Reading the interface of a minibinder against a DUF4279 protein

The target is a DUF4279 domain-containing protein from Pseudomonadota: MNDKNKHSRMTPITYDYPSCGYVYAEFIVYCNFDNIKNINNITPSYKQVKGDIIENSLGRKRIANLDLWKLSSENKIKSRDARNHIDYILEKIYPNKEVIIQLQEYHKMFISCVWFSSGDTGGPAIWPEQMKLLSDLNLELSFSFYPYEW

The starting design is a helical minibinder of 92 residues: MKEKISKRIEEVARQAEDAAKVANGKVTPEAEWMLDKIWFSAELLVYKLREPNTGFTDDEAGKLIGYLIKISISLDAAEVDALANKAVDVLN

Here is the predicted structure of the unmutated complex.
Amino acid sequence: MNDKNKHSRMTPITYDYPSCGYVYAEFIVYCNFDNIKNINNITPSYKQVKGDIIENSLGRKRIANLDLWKLSSENKIKSRDARNHIDYILEKIYPNKEVIIQLQEYHKMFISCVWFSSGDTGGPAIWPEQMKLLSDLNLELSFSFYPYEW
Amino acid sequence: MKEKISKRIEEVARQAEDAAKVANGKVTPEAEWMLDKIWFSAELLVYKLREPNTGFTDDEAGKLIGYLIKISISLDAAEVDALANKAVDVLN
């Protein structure tokens, strides 16, 4: 932090981020498997085909309404800092930037960050380094906040 | 604990109503994403309602679990509205 960024970065990377109990990020693409094969260098964490029977952890079943491809940082890195999980996703997908931009002509996609708050206050910090890569990829970053261990 | 769970159930019920209205019977990525979030939120609440010492009776918890499961898989606005109202009635 004693560089050109020392006065524009308030929150250092902290693996045990105090206001976060659990966090992960996901890159989500709504397209079928054949349309995403140009990014097949990346093993998806989850995929579904329209018509598949899917089941949640409660044993409830439904028919998949749409094709879905998902890459998740969950259980891939050990950090409670959202930036680390977002960076994991960005590092995996950025080499395929041209394909990702191409797919956007016809297919919805974005990055979702799931954040479990360990208290009533606080939240994630995002640095210009993540924002630059998100902008280059033309991807929305969305947050979903949940309570952690009431 | 009961108050925190109640507030979260009300939030999920209203989000489900909003998602069903926005979907208007159509399957789109936007509707599917809203449904996925509701499904995830309902799962978390069901696990919480199964814990001891929530402040809900077994009968209340059982009803809430049933309603949460049903609203988490439906895009039918009339069905979701009816189930959401039933869930809120248990909270009162």
């Amino acid at each position: 932090m004693n560089d050109k960024n020392k006065h524009s970065r308030m929150t250092p990377i902290t693996y045990d981020y105090p206001s976060c109990g659990y966090v992960y990020a996901e890159f989500i693409v709504y397209c079928n498997f054949d349309n995403i094969k140009n990014i097949n260098n990346i093993t998806p964490s989850y995929k579904q085909v329209k018509g598949d029977i899917i089941e949640n952890s409660l044993g409830r079943k439904r028919i998949a309404n749409l094709d879905l491809w998902k890459l998740s940082s969950e259980n891939k890195i050990k950090s409670r800092d959202a930036r680390n999980h977002i960076d994991y996703i960005l590092e995996k997908i950025y080499p395929n930037k041209e394909v990702i931009i191409q797919l956007q002509e016809y297919h919805k996609m974005f990055i979702s960050c799931v954040w479990f708050s360990s208290g009533d206050t606080g939240g994630p910090a995002i640095w210009p380094e993540q924002m630059k890569l998100l902008s280059d990829l033309n991807l929305e970053l969305s947050f979903s906040f949940y309570p952690y261990e009431w | 604990m009961k108050e925190k769970i109640s507030k979260r159930i009300e939030e999920v019920a209203r989000q489900a109503e909003d998602a069903a209205k926005v979907a208007n019977g159509k399957v789109t990525p936007e509707a599917e994403w809203m449904l996925d979030k509701i499904w995830f939120s309902a799962e978390l609440l069901v696990y919480k309602l199964r814990e001891p010492n929530t402040g809900f009776t077994d009968d209340e918890a059982g009803k809430l679990i049933g309603y949460l499961i049903k609203i988490s898989i439906s895009l039918d606005a009339a069905e979701v509205d009816a189930l959401a109202n039933k869930a809120v009635d248990v909270l009162n």

The site spans a set of target strands and the loops around them. The binder's second helix does most of the touching. Its beginning meets target Tyr30, Arg62, Leu66 and Lys108, its middle lies against the aromatic target residues Phe110, Phe116 and Tyr146, and its end reaches target Asn56, Ser57 and Leu58. The first and second helices both contact target Trp150, while the third touches target Arg60.

Every structure and outcome here is a model's prediction, and none is an experimental measurement. All mutations are in the binder, and each mutant is compared with the parent sequence, meaning the best design up to that point.

What does Val12Leu + Tyr47Lys do, with one mutation in each of the first two helices? It comes out ahead in the prediction and becomes the parent sequence. Position 12 has no steady contact with the target in either form. Lys47, like the tyrosine, hydrogen-bonds to target Ser57 and rests against Leu58, since lysine also offers a nonpolar stem and a polar tip. Elsewhere, binder Arg8 gains contact with target Pro147, and binder Trp33 with target Tyr30. The mutated residues' own contacts do not explain the gain.

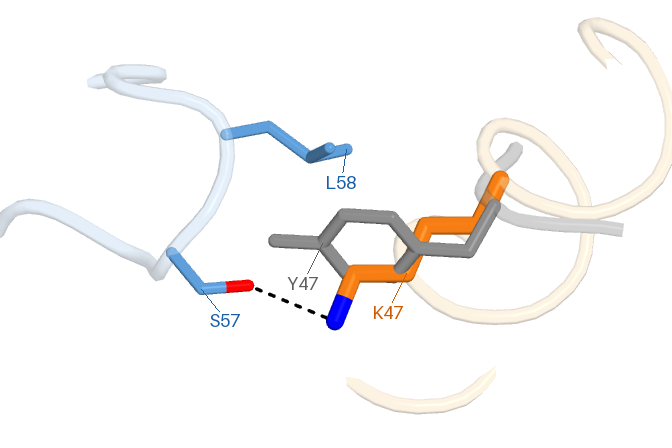
Tyr47Lys beside target Ser57 and Leu58, with the old side chain in gray, the new one in orange and target residues in blue. Each close-up shows one of several predicted models, with close polar atoms joined by dashes; the text follows the consensus of the predictions, so the two can differ.

How does Phe40Tyr + Glu43His, in the second helix, compare? It ranks worse. Tyr40 keeps the ring contacts with target Phe116 and Tyr146. His43 still hydrogen-bonds to the side chain of target Ser57, but loses glutamate's bond to that residue's backbone and its contact with target Asn56. The salt bridge from binder Asp36 to target Arg62 also goes. Either mutation could be responsible.

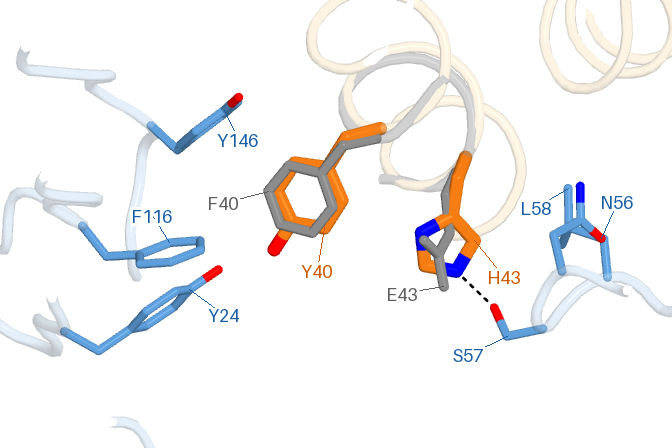
Glu43His and Phe40Tyr with target Asn56, Ser57, Leu58, Phe116 and Tyr146.

What follows from Glu32Lys + Leu45Val, toward opposite ends of that helix? The pair is computed to be unfavorable. Binder Glu32 forms a salt bridge with target Arg62 and a hydrogen bond with Asn65, whereas lysine makes neither and brings a positive charge near the arginine. The shorter Val45 hardly reaches target Trp150, which leucine lies against. Repulsion and lost packing are both plausible costs.

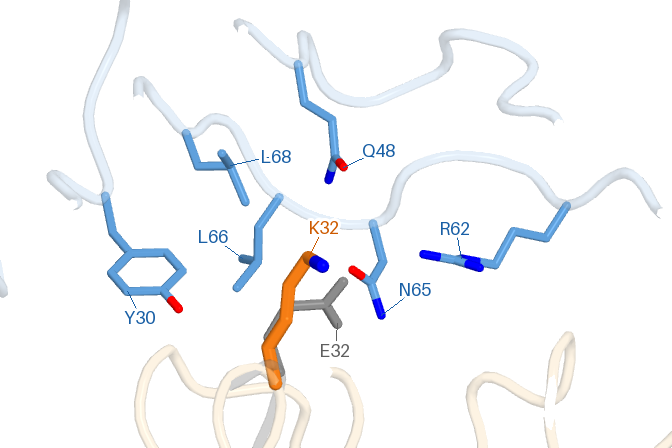
Glu32Lys among target Tyr30, Arg62, Asn65 and Leu66.

And Lys4Phe + Pro29Lys, early in the first and second helices? This mutant falls far behind, and the model cannot place it reliably on the target. In the parent sequence, Lys4 touches target Trp150, and Pro29 sits against target Tyr30, Leu66 and Lys108. A new lysine might be repelled by target Lys108, but without a trustworthy pose that remains a guess.

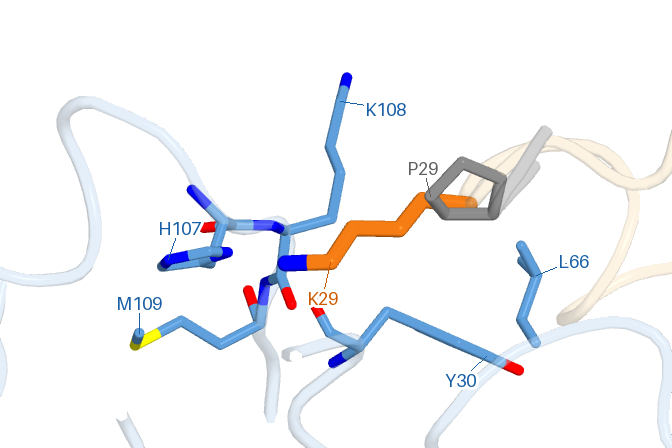
Pro29Lys laid onto the parent's pose, near target Tyr30, Leu66 and Lys108.

Where does Asp36Trp + Leu45Ile, both in the second helix, land? It ranks far worse, with no dependable arrangement of the complex. Tryptophan is bulky and cannot replace the salt bridge between binder Asp36 and target Arg62. Isoleucine reshapes a side chain that meets target Trp150. The two effects cannot be separated.

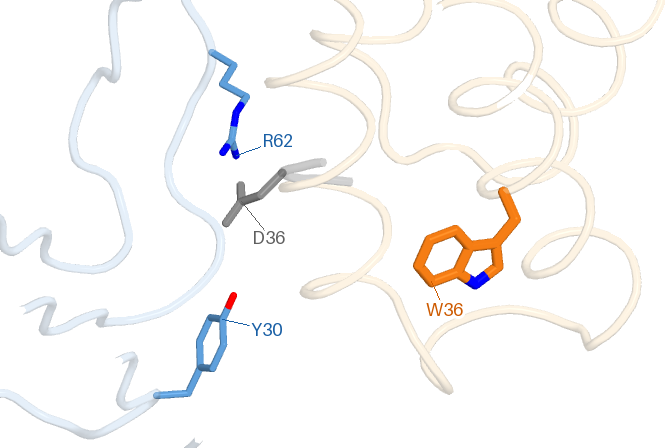
Asp36Trp superimposed on the parent's pose, with target Tyr30 and Arg62.

What about Thr28Phe + Lys37Thr, one in the loop before the second helix and one within that helix? The mutant comes out behind. Both positions only graze the target, before and after. Their neighbors change more: binder Val27 loses target Asn65 and Leu66, and binder Pro29 loses target Tyr30. This suggests that a residue with little contact of its own can still influence how a loop sits.

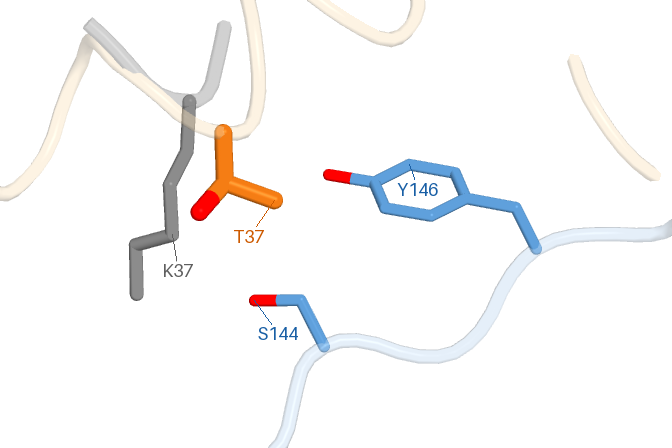
Lys37Thr near target Ser144 and Tyr146.

How does Glu32Lys + Phe40Glu fare in the second helix? It is computed to be strongly unfavorable, and its position on the target is uncertain. It removes both the acidic partner of target Arg62 and the ring lying against target Phe116 and Tyr146. The drop exceeds that of the earlier Glu32Lys mutant, which suggests that a carboxylate suits this aromatic patch poorly.

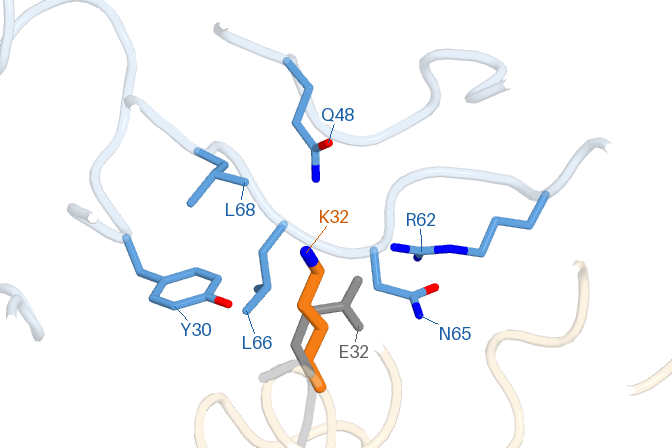
Glu32Lys laid onto the parent's pose, among target Tyr30, Arg62, Asn65 and Leu66.

What happens with Phe40Tyr + Lys48Leu, in the same helix? The prediction puts it behind the parent sequence. Tyr40 again keeps its aromatic partners. Leu48 still touches target Trp150, but has no amino group to hydrogen-bond to its backbone, and binder Ile5 loses that tryptophan too. The missing bond may matter, although the added hydroxyl at position 40 cannot be cleared.

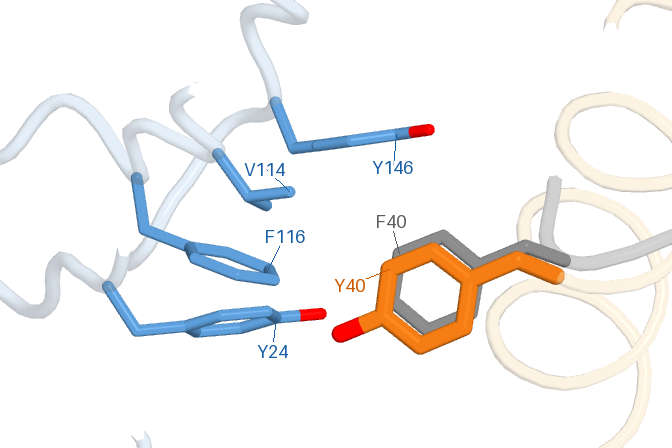
Phe40Tyr with target Tyr24, Val114, Phe116 and Tyr146.

What does Val27Met + Trp33Arg do, in the second helix and the loop before it? It ranks better, and both mutations are carried forward. Met27 covers target Asn65 and Leu66 as valine does. Trp33 touches target Ile28, Tyr30, Phe110 and Ser112, yet arginine keeps only Phe110. Binder Glu32 trades its links to target Arg62 and Asn65 for a hydrogen bond to target Tyr30. In the third helix, Ser72 bonds to target Asn56 and Ile73 meets target Arg60, but both also appear in mutants that rank worse. The contacts offer no clear explanation.

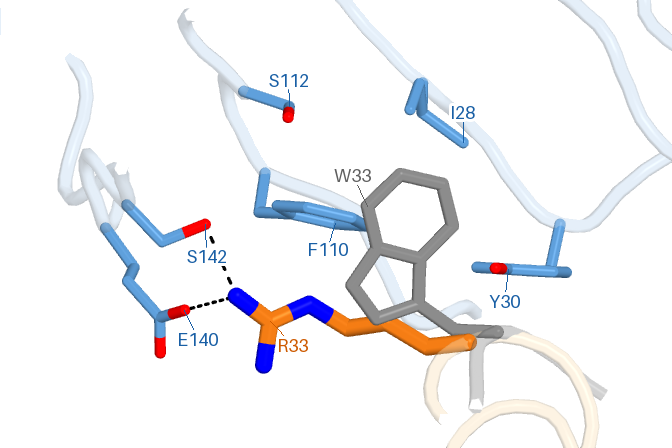
Trp33Arg with target Ile28, Tyr30, Phe110 and Ser112.

From this parent sequence, where does Arg33Ile + Ser41Thr lead? It comes out far behind, without a reliable pose. Binder Arg33 rests on target Phe110, while Ser41 only brushes target Tyr146. Both replacements branch close to the backbone, which helices generally disfavor, so the second helix itself may suffer.

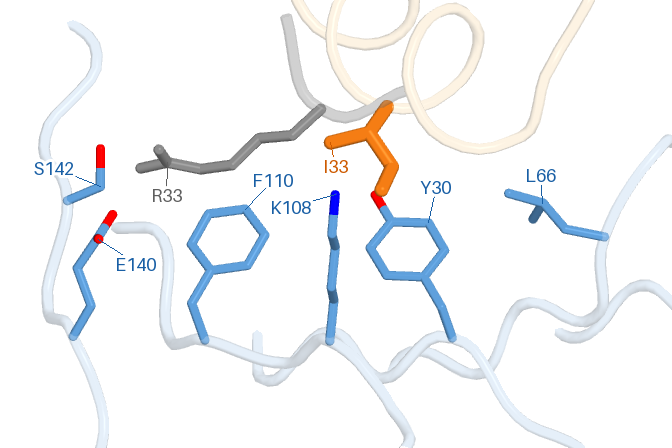
Arg33Ile near target Tyr30, Phe110, Glu140 and Ser142.

How about Pro29Trp + Leu75Met, at the start of the second helix and in the loop after the third? The two designs rank about level, and the parent sequence stays. Trp29 keeps proline's contacts with target Tyr30 and Lys108, and Met75 settles against target Asn65. Binder Ile73 gains target Lys61, but binder Glu30 loses its salt bridge to target Lys108, and Glu32 its bond to target Tyr30. Gains and losses may cancel.

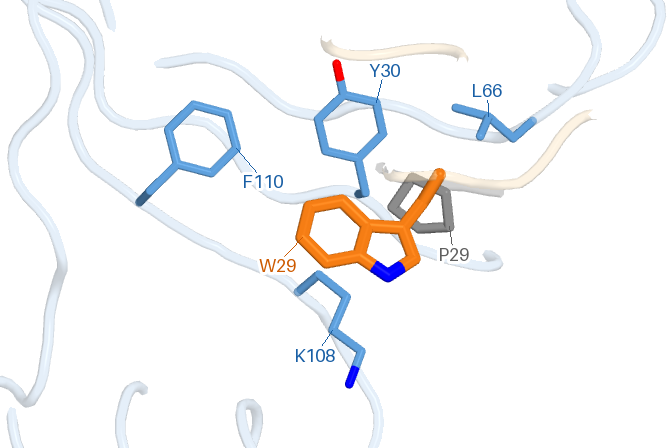
Pro29Trp with target Tyr30, Leu66, Lys108 and Phe110.

What comes of the loop mutations Met27Val + Leu75Asn? They are computed to be favorable and enter the parent sequence. Position 27 returns to valine with the same partners. Where Leu75 only skims the surface, Asn75 hydrogen-bonds to target Arg62 and the backbone of Ile63, and lies against Asn65. Binder Glu32 also regains its salt bridge to target Arg62. An amide can both donate and accept hydrogen bonds, which probably suits this polar strand, though the valine may contribute.

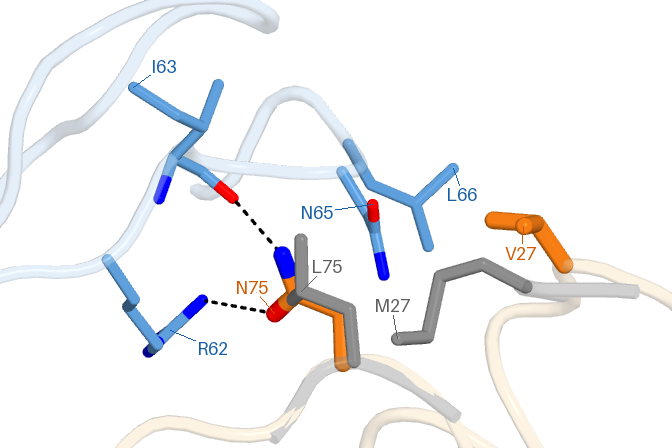
Leu75Asn and Met27Val with target Arg62, Ile63, Asn65 and Leu66.

What is the effect of Glu43Arg + Lys47Arg, late in the second helix? The mutant ranks far worse. Arg43 still touches target Asn56 and Leu58 but makes no hydrogen bond to Ser57, and Arg47 has no lasting target contact. Releasing target Ser57 at both positions is a likely cause. Even swapping lysine for arginine need not preserve a contact.

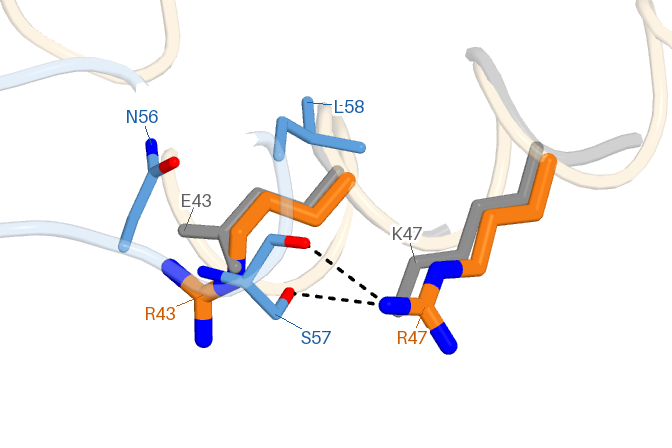
Glu43Arg and Lys47Arg beside target Asn56, Ser57 and Leu58.

And Glu43Phe + Lys48Met, in the same stretch? This pair is computed to be highly unfavorable. Phe43 lies against target Ser57 and Leu58 but cannot supply glutamate's hydrogen bonds, and binder Lys47 loses its bond to the serine as well. Met48 leaves target Trp150, as do binder Met1 and Ile5. Nonpolar side chains seem poor substitutes for these polar anchors.

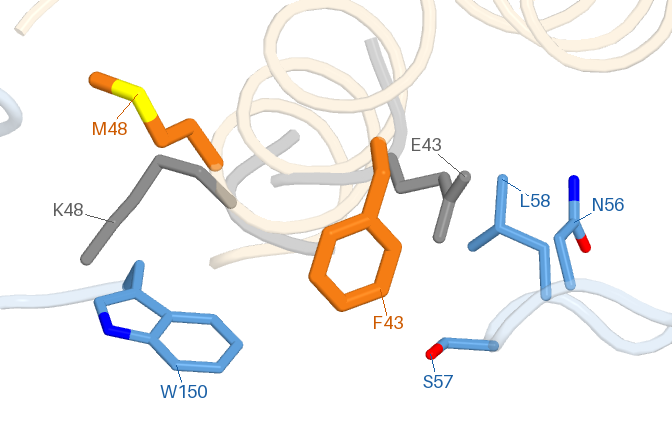
Glu43Phe and Lys48Met with target Asn56, Ser57, Leu58 and Trp150.

How does Pro29Ala + Ser41Asp, in the second helix, turn out? The prediction is essentially unchanged, so the mutant is not kept. Ala29 retains target Tyr30 and Lys108 but loses Leu66. Asp41 makes fuller contact with target Tyr146, while binder Asn75 loses its bond to target Arg62. With alanine and tryptophan both appearing in neutral mutants, position 29 seems tolerant of size.

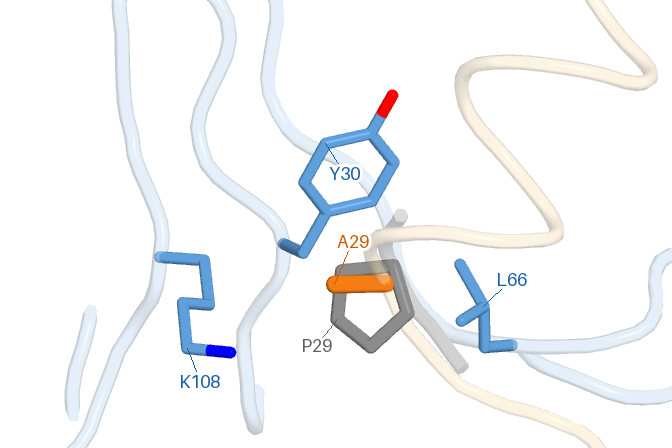
Pro29Ala near target Tyr30, Leu66 and Lys108.

Where does Ile5Met + Glu32Ile, in the first and second helices, stand? It comes out behind. Met5 maintains the contact with target Trp150. Ile32 keeps target Leu66 but gives up Tyr30 and the salt bridge to Arg62, and binder Asn75 also loses its bond to that arginine. No positive charge is introduced here, which suggests that simply removing the acid has a cost.

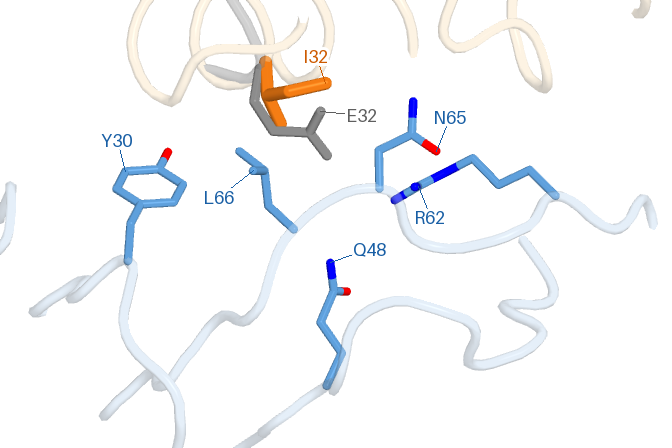
Glu32Ile among target Tyr30, Arg62, Asn65 and Leu66.

What does Arg8Ile + Glu43Asn, in the same two helices, bring? It ranks worse. Ile8 touches target Pro147 and Trp150 just as arginine does. Asn43 keeps only target Leu58, losing Asn56 and the hydrogen bonds to Ser57. Polarity alone appears insufficient, and glutamate's reach or charge probably matters.

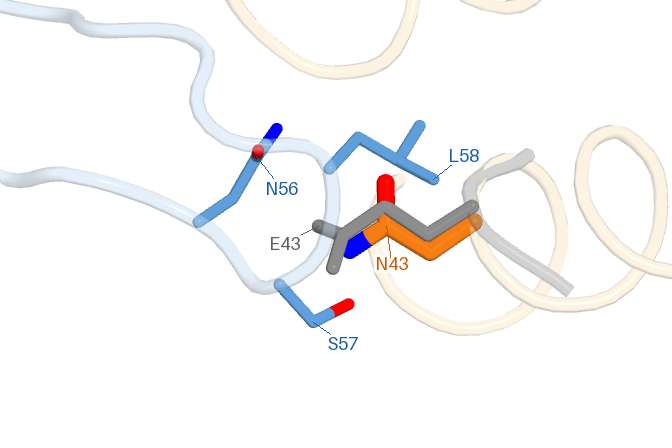
Glu43Asn beside target Asn56, Ser57 and Leu58.

The best design overall is the one produced by Met27Val + Leu75Asn. It differs from the start by Val12Leu + Trp33Arg + Tyr47Lys + Leu75Asn, ranks far better than the start, and has a confidently predicted interface.

Its sequence is: MKEKISKRIEELARQAEDAAKVANGKVTPEAERMLDKIWFSAELLVKKLREPNTGFTDDEAGKLIGYLIKISISNDAAEVDALANKAVDVLN

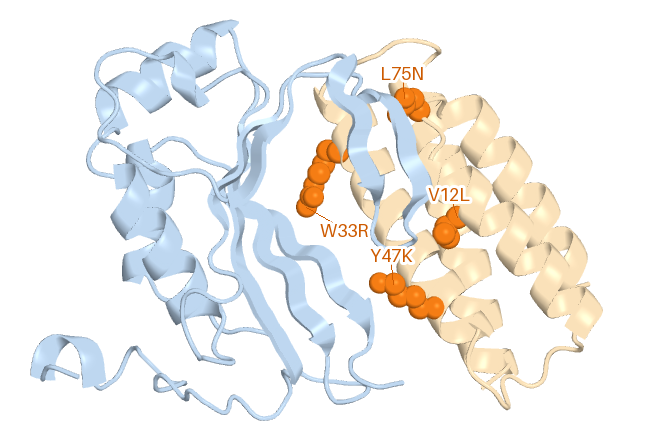
The whole final complex, with the target in pale blue, the binder in pale orange and side chains that differ from the start as orange spheres.

What, then, does this target want from a binder? Because mutations come in pairs, preferences at single positions are inferences. The predictions favor a helix with nonpolar packing flanked by well-placed polar groups. Binder Phe40 and Leu44 cover the aromatic patch around target Tyr146. Binder Glu43 and Lys47 hydrogen-bond to target Ser57, and every replacement tried at position 43 loses the bond to its backbone. Binder Leu45 and the first helix lie against target Trp150, with Lys48 bonding to its backbone.

Around target Arg62, the predictions favor glutamate at binder position 32 and asparagine at 75. They accept binder Arg33, which in the final model rests on target Phe110 and hydrogen-bonds to Ser112, and they leave some freedom among nonpolar residues at binder positions 27 and 29. They disfavor mutants that put a positive charge at 29 or 32, replace Asp36 with a bulky ring, put a charge or hydroxyl at 40, use valine or isoleucine at 45 or isoleucine at 33, or give up the hydrogen bonds that Glu43 and Lys48 make to the target's backbone.